The target is RelE, the toxin of a bacterial toxin-antitoxin addiction module, and the binder is an 83-residue helical minibinder. All the structures and binding effects described here come from computation, with nothing measured at the bench.

Target sequence: MVTEWSIETYETSGGSKPVDEFIQKQQPKTIAKIIHHNILLRQYGNRLGMPHAKNLGSGLFELRIRGKEEIRIFYCFKQKTVFLLHAFKKQTRKTPQRELEVALKRIEELLT

Starting binder: EDKSEKEEAEELEDLVAEIIAKVYKKNFNASTEEIKKALFEEGKKLGISKAKIKLLFAMFGIMDEDDEDKALKKAKKILKAAQ

The predicted pose of the binder on its target:
Amino acid sequence: MVTEWSIETYETSGGSKPVDEFIQKQQPKTIAKIIHHNILLRQYGNRLGMPHAKNLGSGLFELRIRGKEEIRIFYCFKQKTVFLLHAFKKQTRKTPQRELEVALKRIEELLT
Amino acid sequence: EDKSEKEEAEELEDLVAEIIAKVYKKNFNASTEEIKKALFEEGKKLGISKAKIKLLFAMFGIMDEDDEDKALKKAKKILKAAQ
């Protein structure tokens, strides 16, 4: 039996895919790091933990791409699918409440 | 630490990154096997030896390392193992 998780990215009602657009804007080295982390996420799913992923509670998770650039991707699970909800560059040490709110709205849409 | 070794490692990292970025633009959900195939296909097009193509795959396997100095050290180990 195949145990690998599938990954989908959130799609707006207008048909755009904000996470895909975000990733495509990054430099090649950053894209490659993100893709490597996506492969880990497909292999481990909800078992992927620190330092690569953090469980934020209430079904929400944070993928952590670290290094010269700090990238965060919020994601959730629905059945055997990982949904990438929102991606951003972490440019300050401040808690990114507005970024979290985007992900929370999108997870609510997926579950209803 | 030889400048040539550091430069070779950086060139290999850049090449892997460029290939992976191309694969992503075509297929967001590329599997490990599809990435292996892409590294092999692109390496063949560039006239890169089979030994160097194996290095490209090894380099991709360490791209989760977030410390630049540690990443460079791992890359140099990969290059030395191929000698």
């Amino acid at each position: 039996m195949v145990t690998e998780w599938s990954i989908e990215t959130y799609e707006t009602s207008g048909g755009s895919k904000p996470v895909d657009e975000f990733i495509q804007k990054q430099q090649p080295k950053t894209i490659a790091k993100i893709i490597h982390h996506n492969i880990l996420l497909r292999q481990y799913g909800n078992r992927l933990g620190m330092p690569h992923a953090k469980n934020l509670g209430s079904g929400l998770f944070e993928l952590r791409i670290r290094g010269k650039e700090e990238i965060r991707i919020f994601y959730c699970f629905k059945q055997k699918t990982v949904f990438l909800l929102h991606a951003f560059k972490k440019q300050t040490r401040k808690t990114p409440q507005r970024e979290l709110e985007v992900a929370l709205k999108r997870i609510e849409e997926l579950l209803t | 630490e030889d400048k040539s070794e550091k430069e070779e490692a950086e060139e290999l990292e850049d090449l892997v990154a460029e290939i992976i970025a191309k694969v992503y633009k075509k297929n967001f959900n590329a599997s490990t096997e599809e990435i292996k195939k892409a590294l092999f296909e692109e390496g063949k097009k560039l006239g890169i030896s089979k030994a160097k193509i194996k290095l490209l795959f090894a380099m991709f396997g360490i791209m989760d390392e977030d410390d630049e100095d540690k990443a460079l050290k791992k890359a140099k180990k990969i290059l030395k193992a191929a000698q």

The site is mainly one helical stretch of the target, from Pro28 to Arg42. It offers nonpolar surface at Pro28, Ile31, Ala32, Ile35, Ile39 and Leu40, interspersed with Lys29, Lys33 and His36. The strand residue Ile7 and the helical Asp20 lie on one flank, and loops bearing His52, Arg66 and Lys68 on the other. Each candidate is compared with the baseline, the best design so far, which is initially the starting binder.

## Candidate 1

Against the target, Y24R/F28A is predicted to perform far worse than the baseline. Tyr24, on the binder's first helix, lies against target Ile23, Ile31 and Ile35, while Phe28, in the following loop, touches target Ile7, Thr9 and Leu84. The variant has no reliable pose. Putting a charge against isoleucines and cutting a ring back to a methyl group could each be costly.

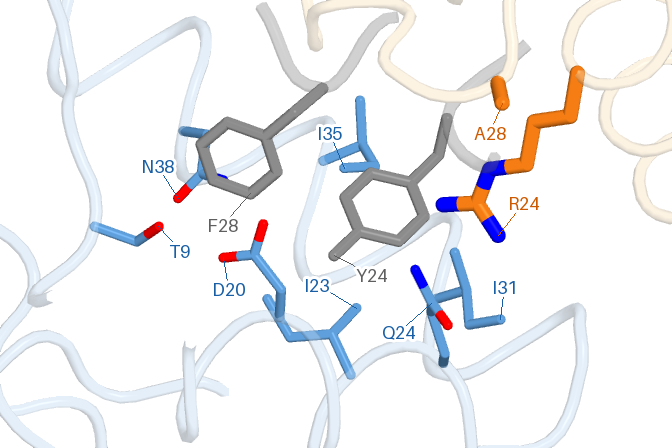
Y24R/F28A laid onto the baseline pose near target Thr9, Ile23, Ile31 and Ile35, with old side chains gray, new ones orange and target residues blue. Only one of the repeated predictions is pictured each time, with dashes for its possible hydrogen bonds; the description keeps to bonds found in a majority of the models.

## Candidate 2

With D14Y/T32F, the binder is expected to bind about as strongly as the baseline. On the first helix, Asp14 loses its salt bridge to target Lys29, and the tyrosine finds no lasting partner. On the second helix, Thr32 only grazes the target, whereas phenylalanine packs against its Ile39. Binder Asp64 also gains contact with target Leu40. Gains and losses may cancel, and the baseline stays.

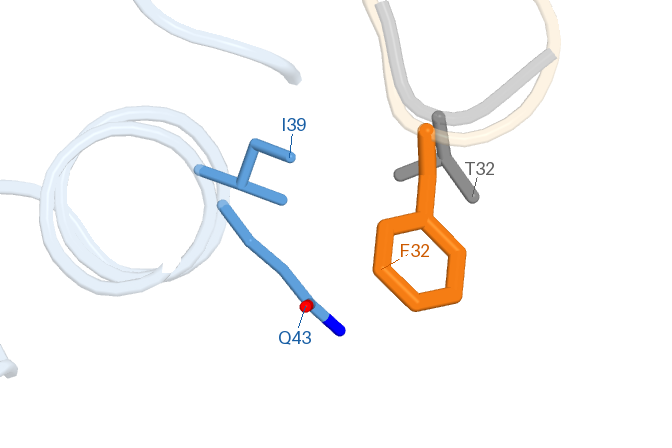
T32F with target Ile39 and Gln43.

## Candidate 3

Predicted binding for Y24I/M63T is far weaker than for the baseline, and no dependable pose emerges. Binder Met63, in the loop after the third helix, normally rests on target Ala32 and His36. Both new side chains are shorter and beta-branched, so they may not reach the surfaces that the tyrosine and methionine cover. Isoleucine keeps position 24 hydrophobic, but that does not rescue this pair.

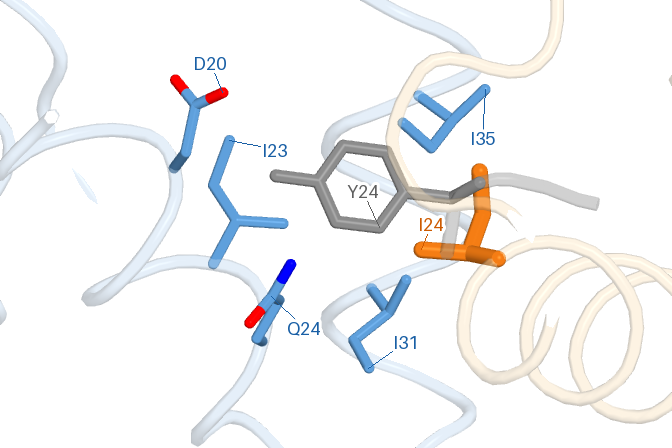
Y24I with target Ile23, Ile31 and Ile35.

## Candidate 4

The M63I/D64N variant performs worse than the baseline in the prediction. Binder Ile63 keeps target Ala32 but trades His36 for Lys33. Next door, Asn64 hydrogen-bonds to target His36 and loses the aspartate's contact with His52. The backbone hydrogen bonds from binder Phe60 and Gly61 to target His36 disappear, as does the packing of binder Asp66 on target Arg66. The loop seems to seat less well, despite new packing between binder Asn29 and target Arg42.

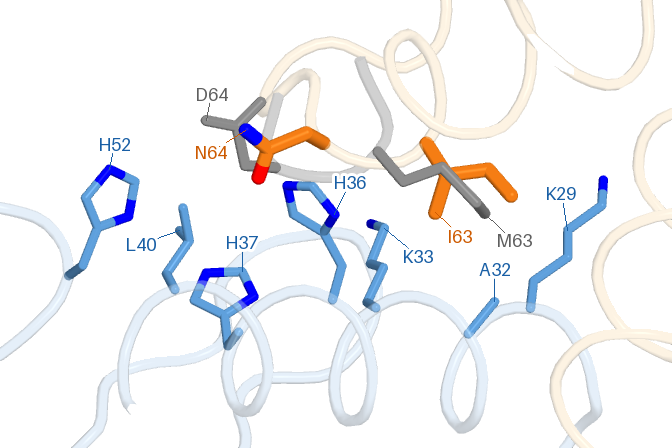
M63I/D64N with target Ala32, Lys33, His36 and His52.

## Candidate 5

Given F28Y/T32L, the binder is predicted to bind more strongly. Tyr28 lies against target Asp20, leaving the patch around Ile7 that the phenylalanine touches, and its hydroxyl may suit this more polar neighbor. Leu32 packs on target Ile39, which threonine hardly reaches. Elsewhere, binder Phe60 picks up target Ile35, and binder Asp64 forms a hydrogen bond to target His52. Fuller cover of the isoleucines is a plausible explanation, although neither replacement can be credited alone. Both enter the new baseline.

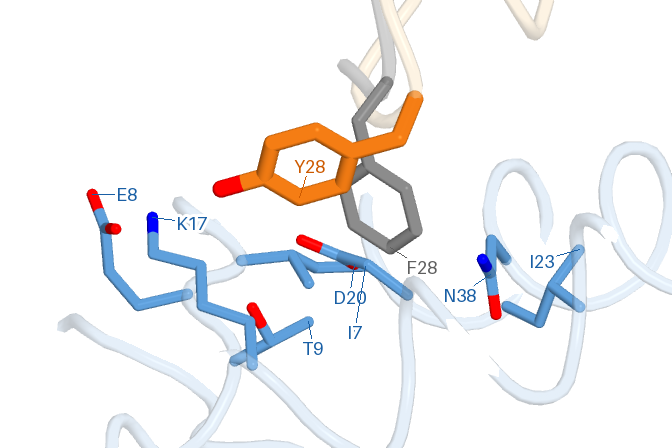
F28Y with target Ile7, Thr9 and Asp20.

## Candidate 6

Computed binding for F60L/D66S falls far below the baseline, with no trustworthy pose. Phe60, on the binder's third helix, spans target Ile35, His36 and Ile39 in the middle of the site. Leucine is just as nonpolar but lacks the broad, flat face. Serine, meanwhile, cannot make the salt bridge from the binder's loop residue Asp66 to target Arg66. This pair alone cannot tell us which loss matters more.

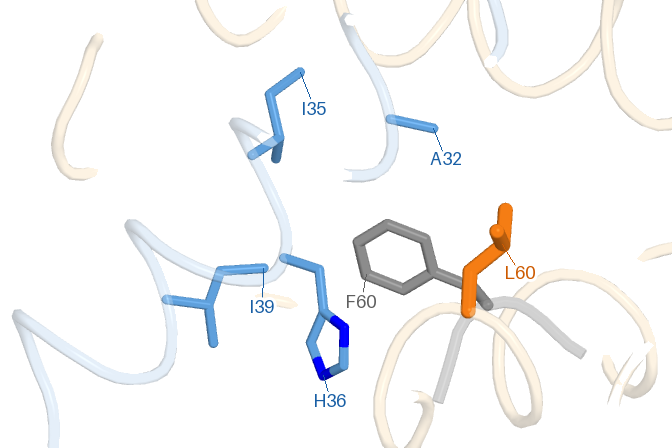
F60L with target Ala32, Ile35, His36 and Ile39.

## Candidate 7

S31T/F60Y is modelled as performing worse than the baseline. Binder position 31, just before the second helix, only brushes target Arg42 as either serine or threonine. Tyr60 keeps target His36 and Ile39 and hydrogen-bonds to the His36 backbone, but loses Ile35. The hydrogen bonds from binder Gly61 to target His36 and from binder Asp64 to target His52 also go. I suspect that accommodating the hydroxyl shifts the ring and the loop behind it.

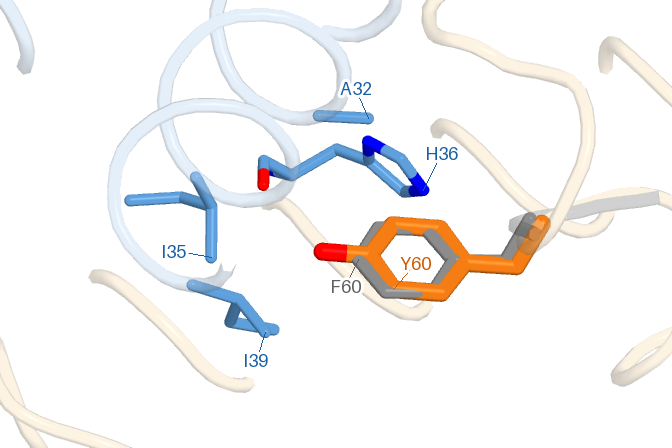
F60Y with target Ile35, His36 and Ile39.

## Candidate 8

Carrying A17I/F60L, the binder is expected to bind far less strongly, and it cannot be placed with confidence. Ala17, on the binder's first helix, sits against target Pro28 and Lys29, where a branched side chain may not fit. Leucine at binder position 60 has now accompanied a steep drop with two different partners, which points toward the missing ring without clearing Ile17.

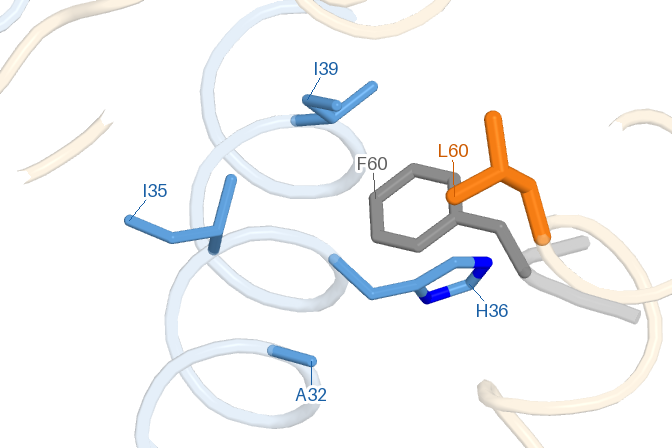
F60L laid onto the baseline pose beside target Ile35, His36 and Ile39.

## Candidate 9

Predicted affinity for E18D/F60M is far lower than for the baseline, again without a credible pose. Aspartate keeps the charge of binder Glu18 but shortens a side chain that leans on target Pro28. Methionine offers binder position 60 a flexible hydrophobic chain instead of a rigid ring. Together with the leucine variants, this suggests that shape matters over target Ile35, His36 and Ile39.

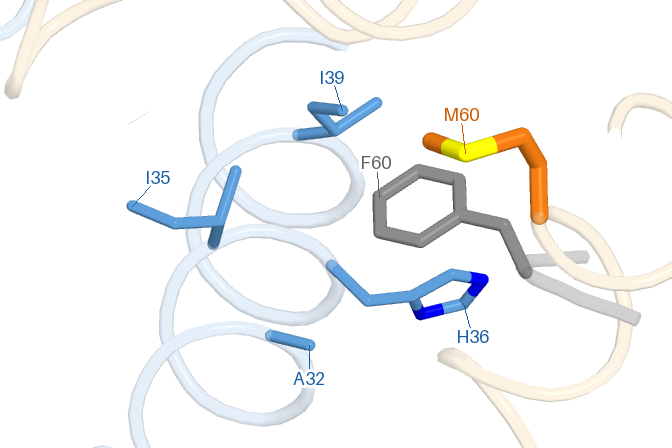
F60M laid onto the baseline pose beside target Ile35, His36 and Ile39.

## Candidate 10

Y24D/E68H is predicted to fare far worse than the baseline. Binder Tyr24 covers target Ile23, Gln24, Ile31 and Ile35, but aspartate holds no steady contact. Position 68, on the binder's fourth helix, is marginal either way, skimming target Lys68 before and Lys29 after. Binder Tyr28 gains target Ile23, but Asp14, Ala21 and Asp66 lose contacts with target Lys29, Ile31 and Arg66, respectively. A short carboxylate is a poor match for isoleucines and probably unsettles the whole pose.

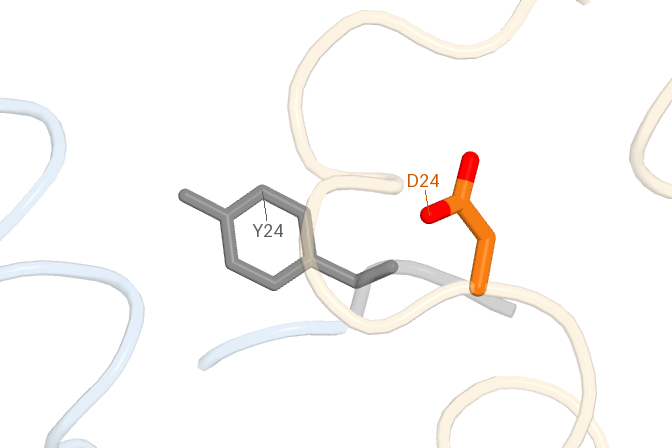
Y24D, with the old binder laid onto the new pose and no target residue near enough to draw.

## Candidate 11

With I35F/D64T, predicted binding is much weaker. On the binder's second helix, Phe35 packs on target Ile35, which the original isoleucine scarcely touches. However, binder Ile20 loses that same residue, binder Tyr24 loses target Gln24, and binder Asn29 loses its hydrogen bond to the target's Ile7 backbone. Binder Thr64 retains target His36 but gives up Leu40 and the hydrogen bond to His52. The new ring may displace its neighbors while the loop loses its hold.

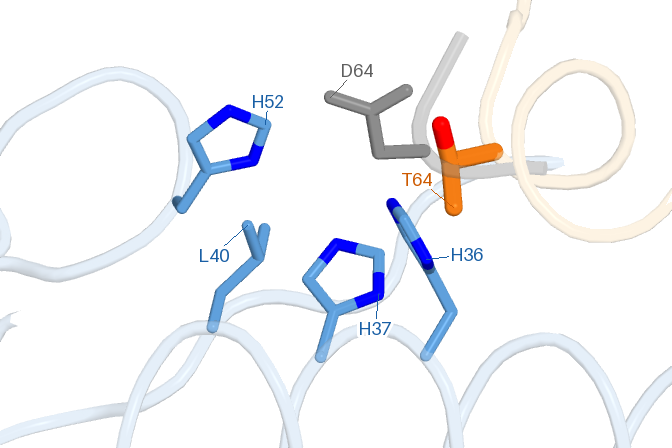
D64T with target His36, Leu40 and His52.

## Candidate 12

Computed binding for E13N/N29R is roughly level with the baseline. On the binder's first helix, Asn13 largely gives up the glutamate's packing on target Lys29. In the loop, Arg29 exchanges the asparagine's side-chain hydrogen bonds to target Arg42 and the Ile7 backbone for a hydrogen bond to Thr9 and a salt bridge to Asp20. It also approaches the like charge of target Lys17, and binder Asp64 loses its hydrogen bond to target His52. This looks like an even trade, and the baseline is kept.

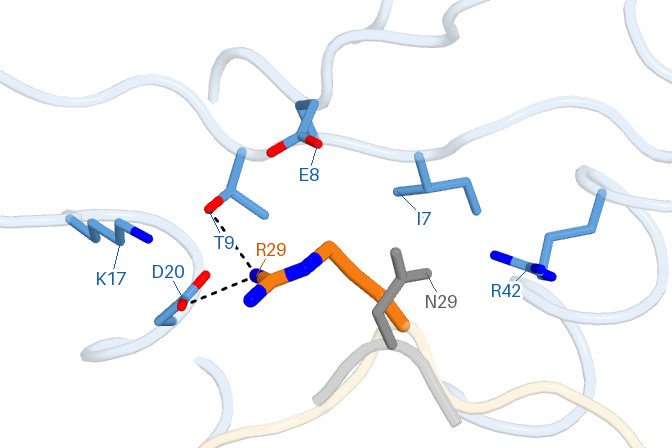
N29R with target Ile7, Thr9, Lys17, Asp20 and Arg42.

## Candidate 13

Against the target, N29Q/L32I is predicted to do worse than the baseline. Binder Gln29 still hydrogen-bonds to the target's Ile7 backbone and, through its own backbone, to Arg42. It loses the packing on Ile7 and the side-chain bond to Arg42. Binder Ile32 meets target Ile39 as leucine does. The visible losses are at position 29, where the longer amide may fit less neatly.

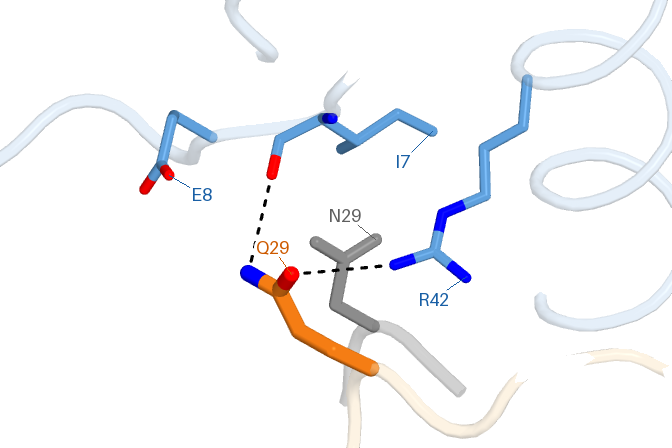
N29Q with target Ile7, Glu8 and Arg42.

## Candidate 14

If the binder takes A17E/Y24M, it is expected to bind far less strongly, and no convincing pose is found. Glutamate at binder position 17 might seem a natural partner for target Lys29, but it must fit where only a methyl group sits against Pro28. Methionine removes the ring from binder position 24. Every replacement of that tyrosine has accompanied a large predicted loss, though always with a second change.

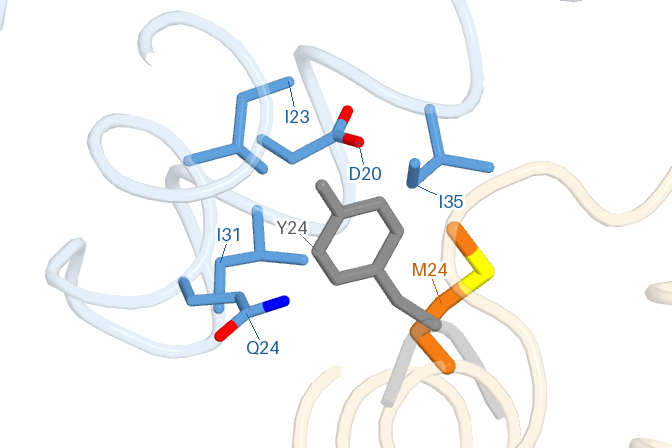
Y24M laid onto the baseline pose beside target Ile23, Gln24, Ile31 and Ile35.

## Candidate 15

Modelled binding for I20K/D66Y is far below the baseline, and the pose is unresolved. Ile20, on the binder's first helix, packs on target Ala32 and Ile35, so lysine would bring a charge into a nonpolar contact. Tyrosine at binder position 66 removes the salt bridge to target Arg66 and adds bulk. Burying the lysine seems the likelier problem, but the two effects are not separated.

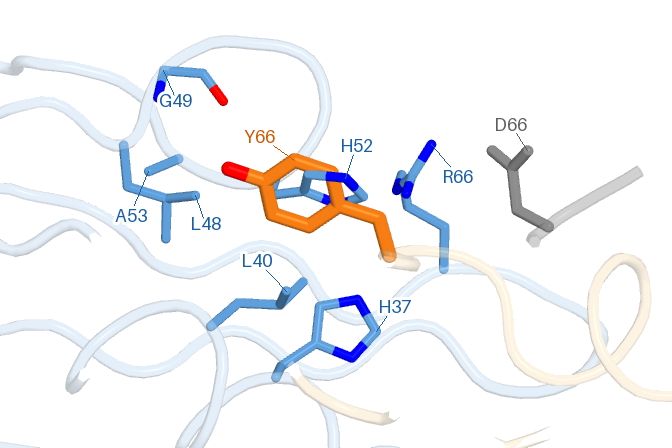
D66Y laid onto the baseline pose near target Leu40, His52 and Arg66.

## Candidate 16

A21V/L32V performs far worse than the baseline in the model. On the binder's first helix, Val21 keeps target Ile31 but loses Pro28. Its neighbors Glu18, Ile20 and Tyr24 lose target Pro28, Ala32 and Gln24, respectively, as though the extra bulk pushes the helix off. Binder Val32, conversely, hardly reaches target Ile39. New peripheral contacts with target Ser6, Arg42 and Lys68 apparently do not compensate.

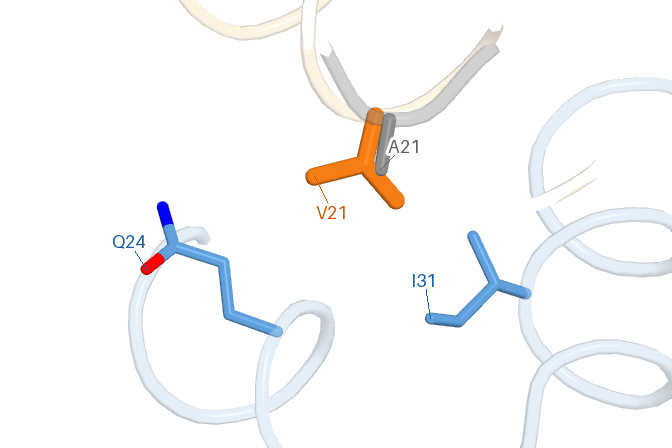
A21V with target Gln24 and Ile31, the old binder laid onto the new pose.

## Candidate 17

With E18K/D64E, the binder is predicted to bind less strongly. Binder Lys18 all but loses target Pro28 and brings positive charge toward an already basic surface. Binder Glu64 still touches target His36 and His52, but its hydrogen bond moves from His52 to His36 and the Leu40 contact goes. Binder Phe60 also slips off target Ile35. Keeping the charge at position 64 does not preserve the geometry here.

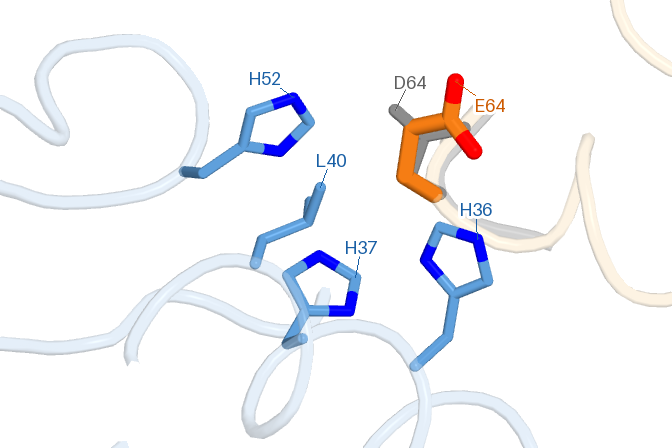
D64E with target His36, Leu40 and His52.

## Candidate 18

Predicted binding for D64T/E65Q is far weaker than for the baseline, with no reliable pose to inspect. Binder Glu65 only skims target Lys33, whereas Asp64 is seated among target His36, Leu40 and His52. Since threonine at 64 also features in an earlier steep drop, it is the stronger suspect, although removing two acids near a basic surface may contribute.

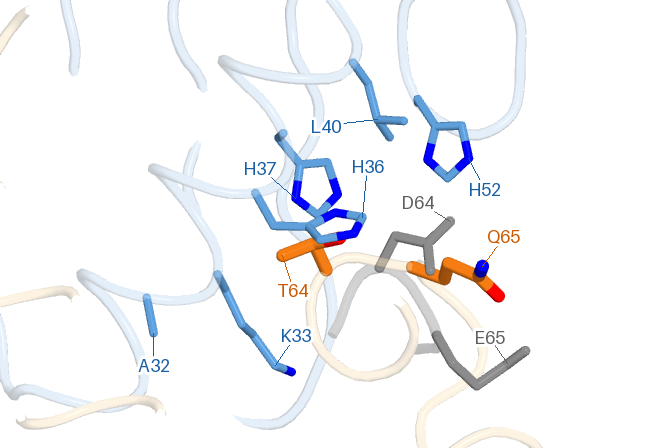
D64T/E65Q laid onto the baseline pose beside target Lys33, His36, Leu40 and His52.

## Candidate 19

S31T/D66G is predicted to perform better than the baseline, and both replacements are carried forward. Binder Thr31 grazes target Arg42 just as serine does. Binder Gly66 gives up the packing and salt bridge with target Arg66, leaving only a light touch on Arg66 and Gly67. These contacts do not explain the gain. Glycine may let the loop adopt a more comfortable conformation, but that is conjecture. The salt bridge is evidently dispensable in the model, which strengthens the suspicion on F60L and I20K in candidates 6 and 15.

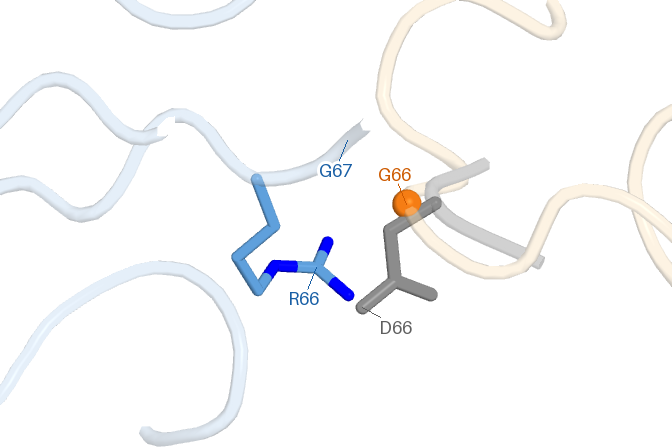
D66G with target Arg66 and Gly67.

## The final design

Candidate 19 is the best design overall, carrying F28Y/S31T/T32L/D66G relative to the start. It is predicted to bind far better than the starting binder, and its interface is modelled with confidence.

Final binder: EDKSEKEEAEELEDLVAEIIAKVYKKNYNATLEEIKKALFEEGKKLGISKAKIKLLFAMFGIMDEGDEDKALKKAKKILKAAQ

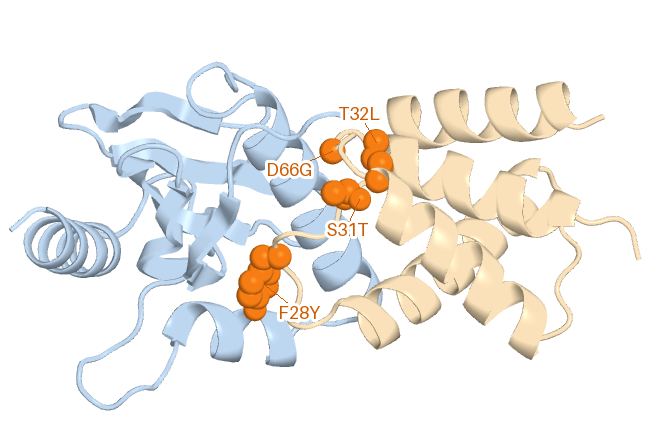
The whole final complex, with the target pale blue, the binder pale orange and side chains that differ from the start as orange spheres.

## What the target wants

Because replacements come in pairs, these preferences are inferences. The predictions favor a close nonpolar fit over target Ile31, Ala32, Ile35 and Ile39. The binder supplies it with aromatic rings at Tyr24 and Phe60, an aliphatic side chain at Ile20, and small alanines at 17 and 21, where its helix passes target Pro28. Leu32 reaches target Ile39, and Met63 covers target Ala32 and Lys33.

Around that core, the predictions favor Asp64 between target His36 and His52, Tyr28 beside target Asp20, and Asn29 bridging the target's Ile7 backbone and Arg42, with arginine a possible alternative at 29. Glycine at binder position 66 and threonine at 31 do well together. The binder's peripheral salt bridges to target Lys29 and Arg66 appear negotiable.

The predictions disfavor charges at binder positions 20 and 24, extra bulk at 17 and 21, and loss of either ring at 24 or 60. Even conservative replacements, such as tyrosine at 60 or asparagine or glutamate at 64, accompany weaker predicted binding, so at these positions the predictions favor keeping the exact shape as well as the chemistry.